# Fitting a minibinder to a YybH family protein

The surface this binder covers centres on a glycine-rich strand and the loop leading into it. Around them lie an acidic loop, a hydrophobic patch that includes one side of a helix, and an arginine-bearing loop near the C-terminus. The target is a YybH family protein from Roseobacteraceae, possibly a single domain of it, and the binder is an 81-residue miniprotein that meets it mainly through three strands.

Target sequence: MTQRKIAEHPHQIAERVAEFVKDGDMEGVLSMFHPDCRVAMDPDGAPMEGHDGVRQIFQDFVANRLILKPSVSGEMINGDTALLQGEWTIEDHDGNIVGGGVSTEVTKRMDHGGWTYFIDCPLRVPKPVCS

Starting binder: MTKEEVVERVREMLREFGAEADIKAYVQMVDGKVESIGFMMMVDDPRIRRRLSWREDGFSVYVRKGDSSSELDVPYEDLED

Computed backbone of the complex, before any changes:
Amino acid sequence: MTQRKIAEHPHQIAERVAEFVKDGDMEGVLSMFHPDCRVAMDPDGAPMEGHDGVRQIFQDFVANRLILKPSVSGEMINGDTALLQGEWTIEDHDGNIVGGGVSTEVTKRMDHGGWTYFIDCPLRVPKPVCS
Amino acid sequence: MTKEEVVERVREMLREFGAEADIKAYVQMVDGKVESIGFMMMVDDPRIRRRLSWREDGFSVYVRKGDSSSELDVPYEDLED
Repeated sequence: MTQRKIAEHPHQIAERVAEFVKDGDMEGVLSMFHPDCRVAMDPDGAPMEGHDGVRQIFQDFVANRLILKPSVSGEMINGDTALLQGEWTIEDHDGNIVGGGVSTEVTKRMDHGGWTYFIDCPLRVPKPVCS
Repeated sequence: MTKEEVVERVREMLREFGAEADIKAYVQMVDGKVESIGFMMMVDDPRIRRRLSWREDGFSVYVRKGDSSSELDVPYEDLED
């Protein structure tokens, strides 16, 4: 009965991702994302989709076992859905910050009880309608 | 200076080190003030070290390859949406 650690609470998803990245565990990272997720990595472009999209985004982070430091600042839960807001940095092993931003996520509780990202906007939700 | 101009300046810095990058960025302004900056860069040469800094009055990108380095500093007052 071997089980990969799940996120029992929505705010834990980011911590689990950080641990999996540090361990070089891509399948762990993928398990924190809903199979039908959308990730808005480029706020000016089309979202990436599903685990294939997540793999592309996290490939270099996982390969280099970078240190992701998330800080969830807001959480609003409604049943099996939750909205999160926070900020993050990612560091190399010399302590240099090589990325960062403010994120917004919609998460869903899966049938096995773990929470996953369903919509992820790691570089802020795009501003779609104003000029 | 827009986010696009910042990104292009960083690309110019990297090209002087013989490198390219995929860069994603945003600048959010509220009441004429920088509210937040997101920045991520993936550089195609693993020998290049980079450091990003969010300071109280500005944002900077530092790049180093061996003994050579360069830095772009952008005061928040120079940024625009």

All structures and binding effects here are computed rather than measured, and may be mistaken. Each trial makes its substitutions in the binder, working from the best design so far.

## The binder's three strands

Trial 1. How should the Y26→T/W54→R variant rank against the starting design in predicted binding?

Result: Below it. In the starting design, Y26 on strand 1 hydrogen-bonds to the backbone of the target's V102 and rests against its L123 and R124, while W54 on strand 3 covers the target's I97 and G100. The variant has no reliable pose, and the cost cannot be divided between the substitutions.

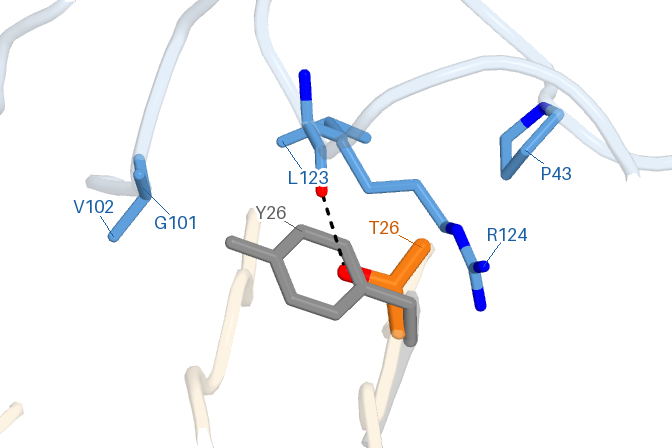
Y26→T near the target's V102, L123 and R124, with the old side chain gray, the new one orange and target residues blue. Each close-up shows one of several predicted models, with close polar atoms joined by dashes; the discussion ignores those that don't recur across predictions.

Trial 2. Would Y26→G be expected to outcompete the starting design for the target?

Result: Yes, plausibly it would, and G26 is carried forward. Glycine gives up the tyrosine's hydrogen bond and only grazes the target's P43, L123 and R124. However, the binder's Q28 gains a hydrogen bond to the L123 backbone, and its D81 forms a salt bridge with R124. Removing the ring may let the binder settle more comfortably against this loop.

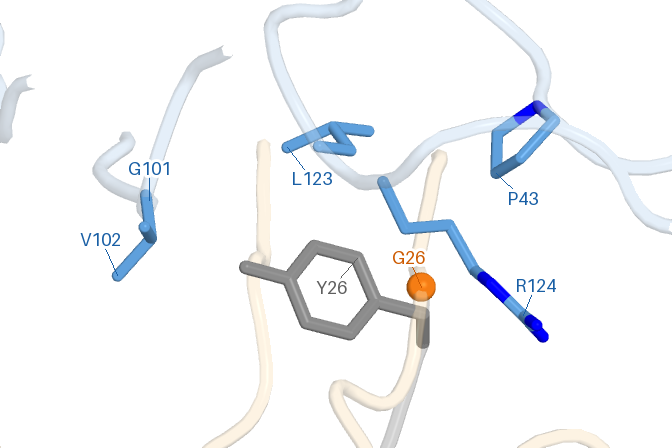
Y26→G beside the target's P43, V102, L123 and R124.

Trial 3. Would M42→F change the predicted binding relative to the best design so far?

Result: Yes, it weakens it. Both side chains reach from strand 2 to the target's helical F61, but the binder's R50 loses its contact with the target's V98. A rigid ring may fit this spot less easily than flexible methionine.

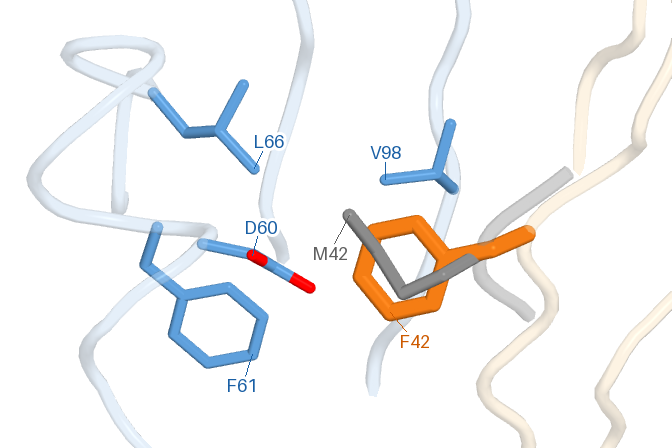
M42→F with the target's D60, F61 and V98.

Trial 4. Where should A25→F rank against the best design so far in modelled binding?

Result: Lower. On strand 1, alanine skims the target's P43, D44 and L123, and the much larger phenylalanine still only skims P43 and L123. The binder's K24 gains contact with L123, while its Q28 loses the bond to that residue's backbone and its D81 loses salt bridges to the target's R124 and K127. Whether those losses cause the drop is uncertain.

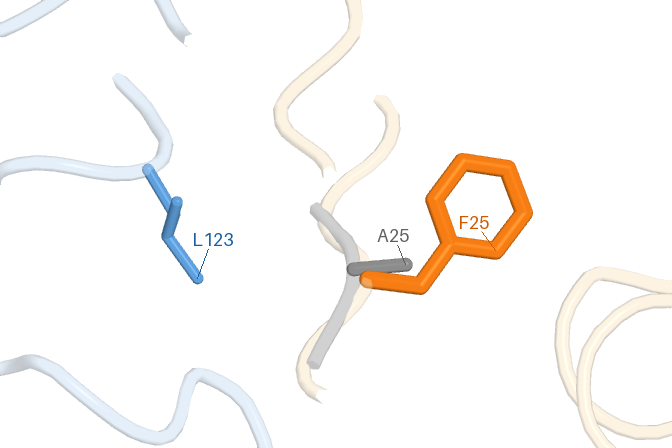
A25→F near the target's L123.

## Around the target's central strand

Trial 5. Would A25→M/R49→K be predicted to outcompete the best design so far?

Result: Yes, plausibly, and both substitutions are kept. M25 makes only glancing contact with the target's P43 and L123. On strand 3, K49 preserves the arginine's salt bridge to the target's D94, though not its packing there. The contacts do not explain the gain, and neither substitution can claim it alone. The binder's Q28 and D81 lose the same bonds as in trial 4, so those bonds appear dispensable.

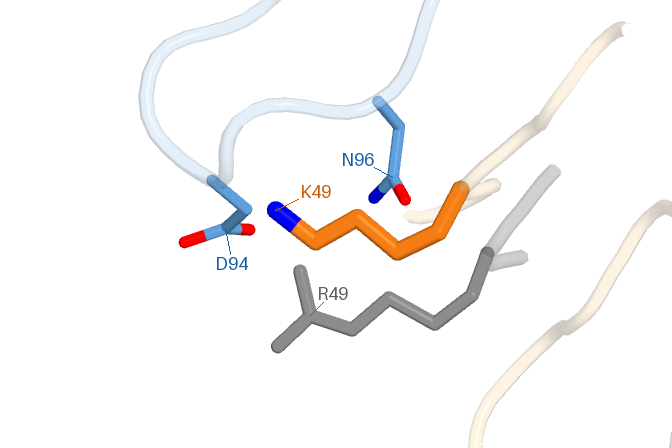
R49→K with the target's D94 and N96.

Trial 6. Would R51→Q/L52→Q leave the binder gripping the target any differently in the prediction?

Result: Yes, much more weakly. On strand 3, R51 lies against the target's N96, whereas Q51 merely brushes N96 and I97. Q52 keeps the leucine's backbone hydrogen bond to the target's I97 and its contact with V98, but no longer packs against I97 or G99. A polar amide probably covers this nonpolar stretch poorly, although the change at 51 may share the blame.

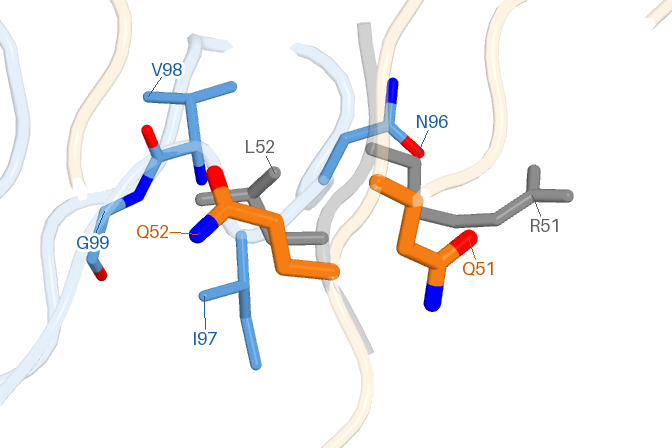
R51→Q/L52→Q along the target's N96, I97, V98 and G99.

Trial 7. How should G26→S/W54→E rank against the best design so far in computed binding?

Result: Far below it, with no dependable pose. Serine adds a side chain beside the target's P43, L123 and R124, and glutamate puts a charge where tryptophan covers the target's I97 and G100. As in trial 1, a charged residue at 54 accompanies the loss of the pose. That suggests the ring matters, but position 26 changes both times too.

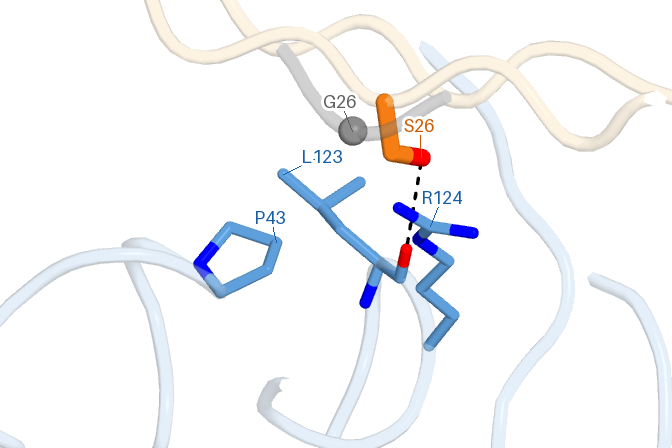
G26→S near the target's P43, L123 and R124.

Trial 8. Would V27→I/F39→W be expected to beat the best design so far to the target?

Result: No, it would plausibly lose by a wide margin. V27 on strand 1 grazes the target's R124, and I27 has no lasting target contact. On strand 2, W39 retains the phenylalanine's backbone hydrogen bond with the target's G100, while the binder's M42 loses contact with the target's D60. These small shifts hardly explain so large a drop, though extra bulk at either position might disturb the binder's own packing.

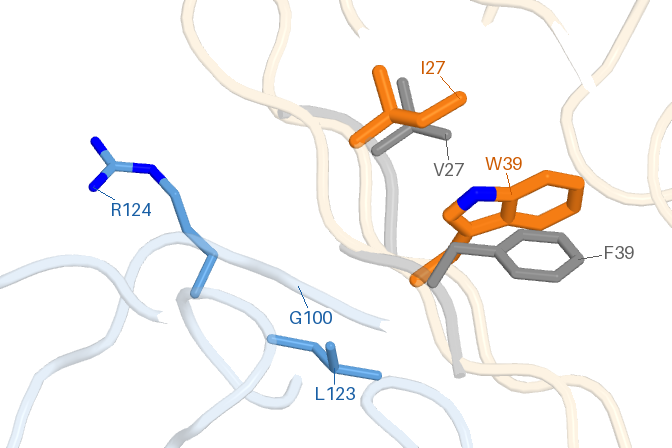
V27→I/F39→W with the target's G100, L123 and R124.

## The acidic loop and the neighbouring helix

Trial 9. Would K24→Y make any difference to the predicted binding?

Result: Yes, it strengthens it, and Y24 joins the best design so far. Like lysine, tyrosine reaches from strand 1 to the target's M41 and D42. In addition, K3 on the binder's first helix gains a salt bridge to D42 and packs against the target's D44. The ring may offer a broader surface to the loop, and removing the lysine may leave D42 free to pair with K3.

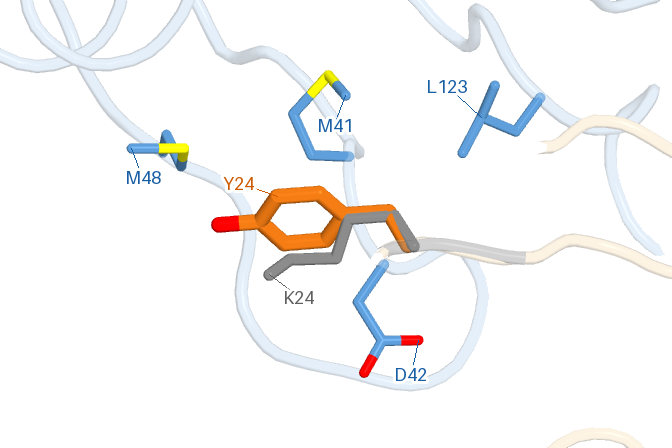
K24→Y beside the target's M41, D42, M48 and L123.

Trial 10. Where should Y24→W stand against the best design so far in predicted binding?

Result: Level with it, so tyrosine stays. Tryptophan lies against the same target residues, M41 and D42, and the binder's M42 picks up a contact with the target's I57 for no net benefit. Either aromatic ring seems to serve here.

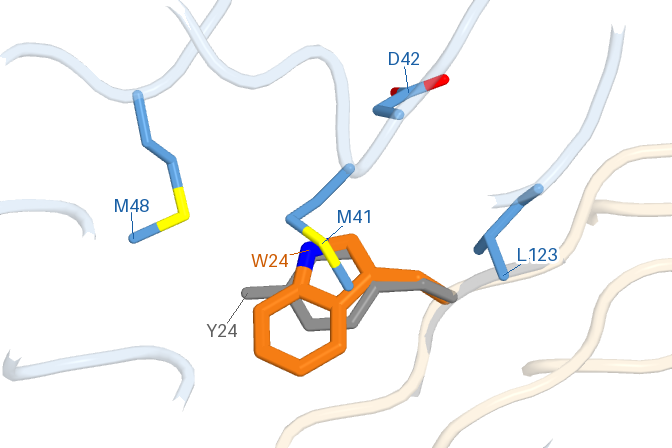
Y24→W beside the target's M41, D42, M48 and L123.

Trial 11. Would M42→N be predicted to outcompete the best design so far?

Result: Plausibly not; they look evenly matched, and methionine is retained. Asparagine trades packing on the target's F61 for hydrogen bonds to the backbone of its Q56 and I57, plus contact with D60. The binder's M40 gains contact with I57, while its Y24 loses contact with the target's D42. Polar bonds to the helix apparently can stand in for hydrophobic contact here.

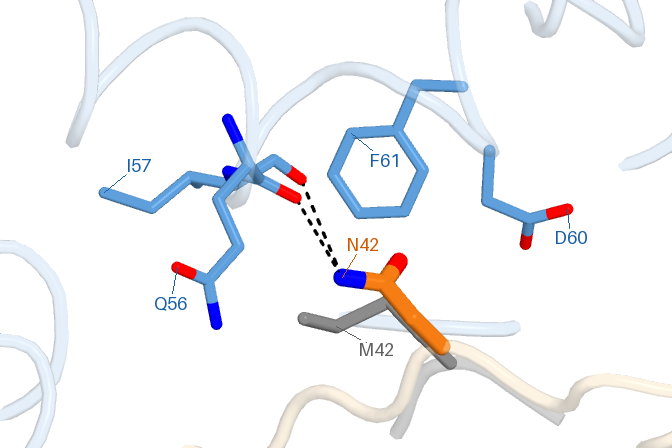
M42→N with the target's Q56, I57, D60 and F61.

Trial 12. Would M25→F alter how strongly the binder is predicted to hold the target?

Result: Yes, the hold becomes much weaker. Either residue only brushes the target's P43 and L123, but with phenylalanine the binder's K3 stops packing against the target's D44. The binder's E4 also moves away from D44, which should ease a repulsion, so the contacts explain little. Phenylalanine has now lost to both alanine and methionine, suggesting that its ring is awkward to accommodate at 25.

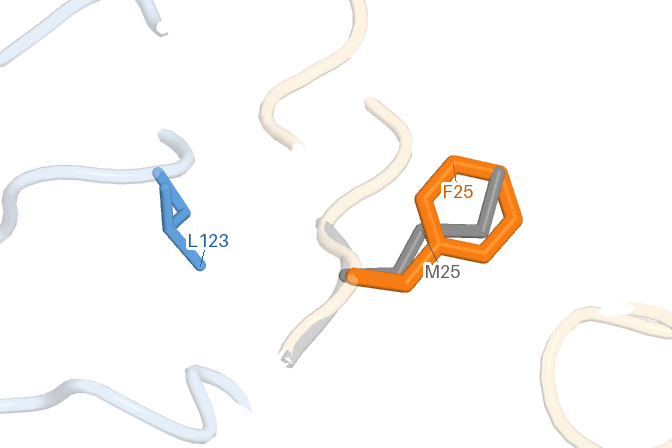
M25→F near the target's L123.

## The C-terminal loop and the middle of the interface

Trial 13. How should G38→F rank against the best design so far in modelled binding?

Result: Far lower, and the variant finds no convincing pose. G38 on strand 2 makes a backbone-to-backbone hydrogen bond with the target's L123. So close an approach probably leaves no room for a phenylalanine side chain.

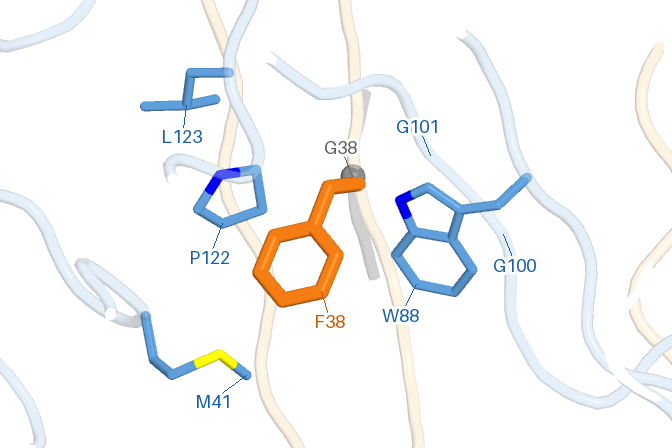
G38→F among the target's M41, W88, G100, G101, P122 and L123.

Trial 14. Would G26→D be expected to win the target from the best design so far?

Result: No, plausibly it would lose. Where glycine makes only light contact, aspartate packs against the target's P43 and R124 and forms a salt bridge with the arginine. Meanwhile the binder's K3 loses its salt bridge to the target's D42 and its packing on D44. An attractive local pairing seems to come at the expense of the wider fit.

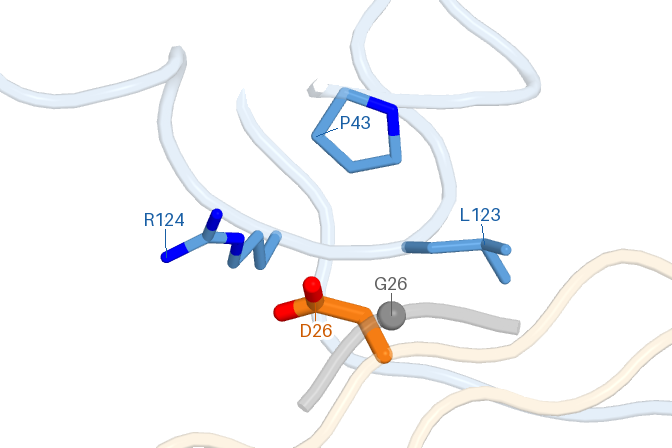
G26→D with the target's P43, L123 and R124.

Trial 15. Would Y24→P/L52→F leave the predicted binding any different?

Result: Yes, far weaker, with no trustworthy pose. Proline removes the ring that lies on the target's M41 and D42, and it lacks the backbone NH that strand pairing uses. Phenylalanine enlarges the side chain that fits against the target's I97, V98 and G99. Either substitution, or both, could be responsible.

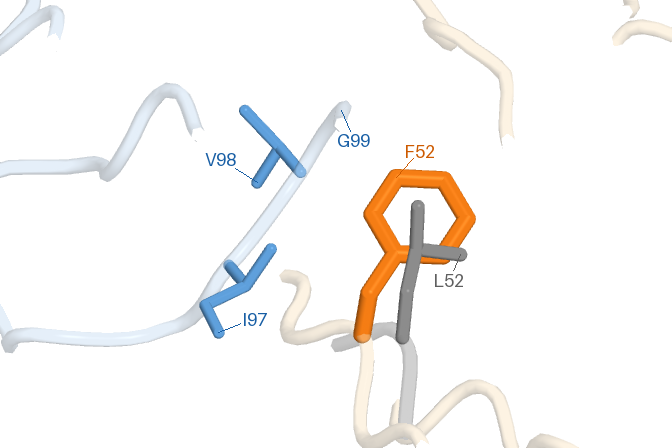
L52→F near the target's I97, V98 and G99, with the variant laid onto the earlier design's pose.

Trial 16. Where should G26→L rank against the best design so far in computed binding?

Result: Far beneath it. Leucine turns glycine's light touch on the target's P43 and L123 into real packing, and the binder's Q28 gains a hydrogen bond to the target's R124. Yet the binder's K3 loses the same contacts with the acidic loop as in trial 14. Since tyrosine, aspartate and leucine all trail glycine, a side chain here probably hinders the binder's seating, whatever its chemistry.

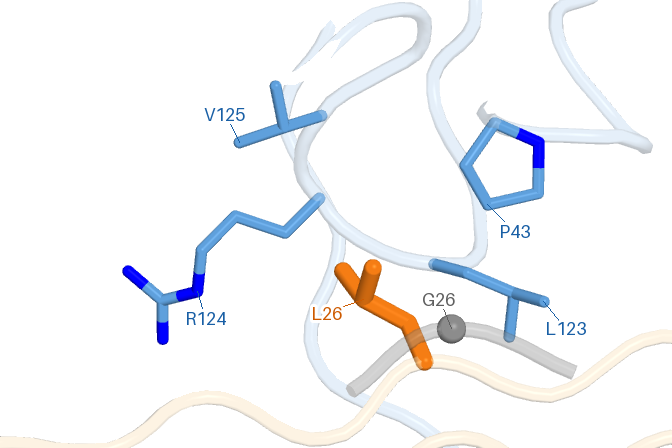
G26→L with the target's P43, L123, R124 and V125.

Trial 17. Would E12→R/M40→P be predicted to outcompete the best design so far?

Result: No, it would plausibly lose heavily, and no reliable pose emerges. E12 on the first helix has no persistent target contact, whereas M40 on strand 2 nestles against the target's M41, F61 and W88. Proline is the likelier cause, since it removes that reach and may distort the strand, but the two substitutions are not tested apart.

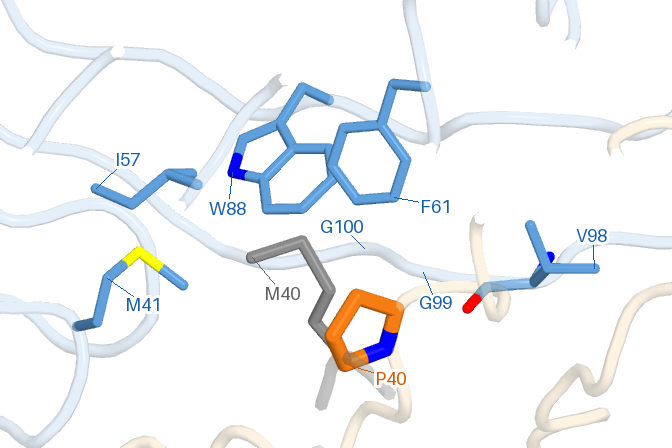
M40→P among the target's M41, I57, F61 and W88, with the variant laid onto the earlier design's pose.

## What this target wants from a binder

The best design overall comes from trial 9 and carries K24→Y/A25→M/Y26→G/R49→K. It is predicted to bind far better than the starting design, with a confidently modelled interface.

Final binder: MTKEEVVERVREMLREFGAEADIYMGVQMVDGKVESIGFMMMVDDPRIKRRLSWREDGFSVYVRKGDSSSELDVPYEDLED

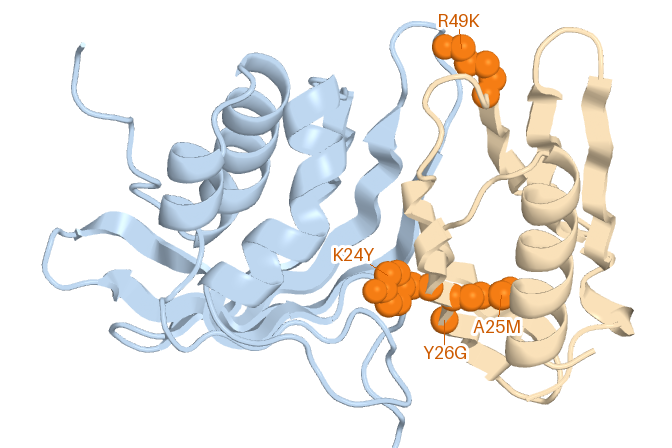
The whole final complex, with the target pale blue, the binder pale orange and the side chains that differ from the start as orange spheres.

The predictions favor an interface built on backbone hydrogen bonds, from the binder's G38, F39 and L52 to the target's L123, G100 and I97 respectively. Nonpolar side chains surround these bonds: the binder's M40 against the target's M41, F61 and W88, and its L52 and W54 over the stretch from I97 to G100. Support for those three side chains comes from their contacts and from paired substitutions, so their individual worth is less certain.

At the acidic loop, the predictions favor tyrosine or tryptophan at binder position 24, with the binder's K3 free to pair with the target's D42 and D44. Position 42 accepts methionine or asparagine, and M25 and K49 are supported only as a pair.

Glycine is preferred at 26 and appears necessary at 38. The predictions argue against phenylalanine at 25, 38 or 42 and, more tentatively, against proline in the contacting strands or polar replacements at 52 and 54. Above all, they favor leaving room beside the target's L123 and R124, where even a side chain that adds contacts can lower the predicted affinity.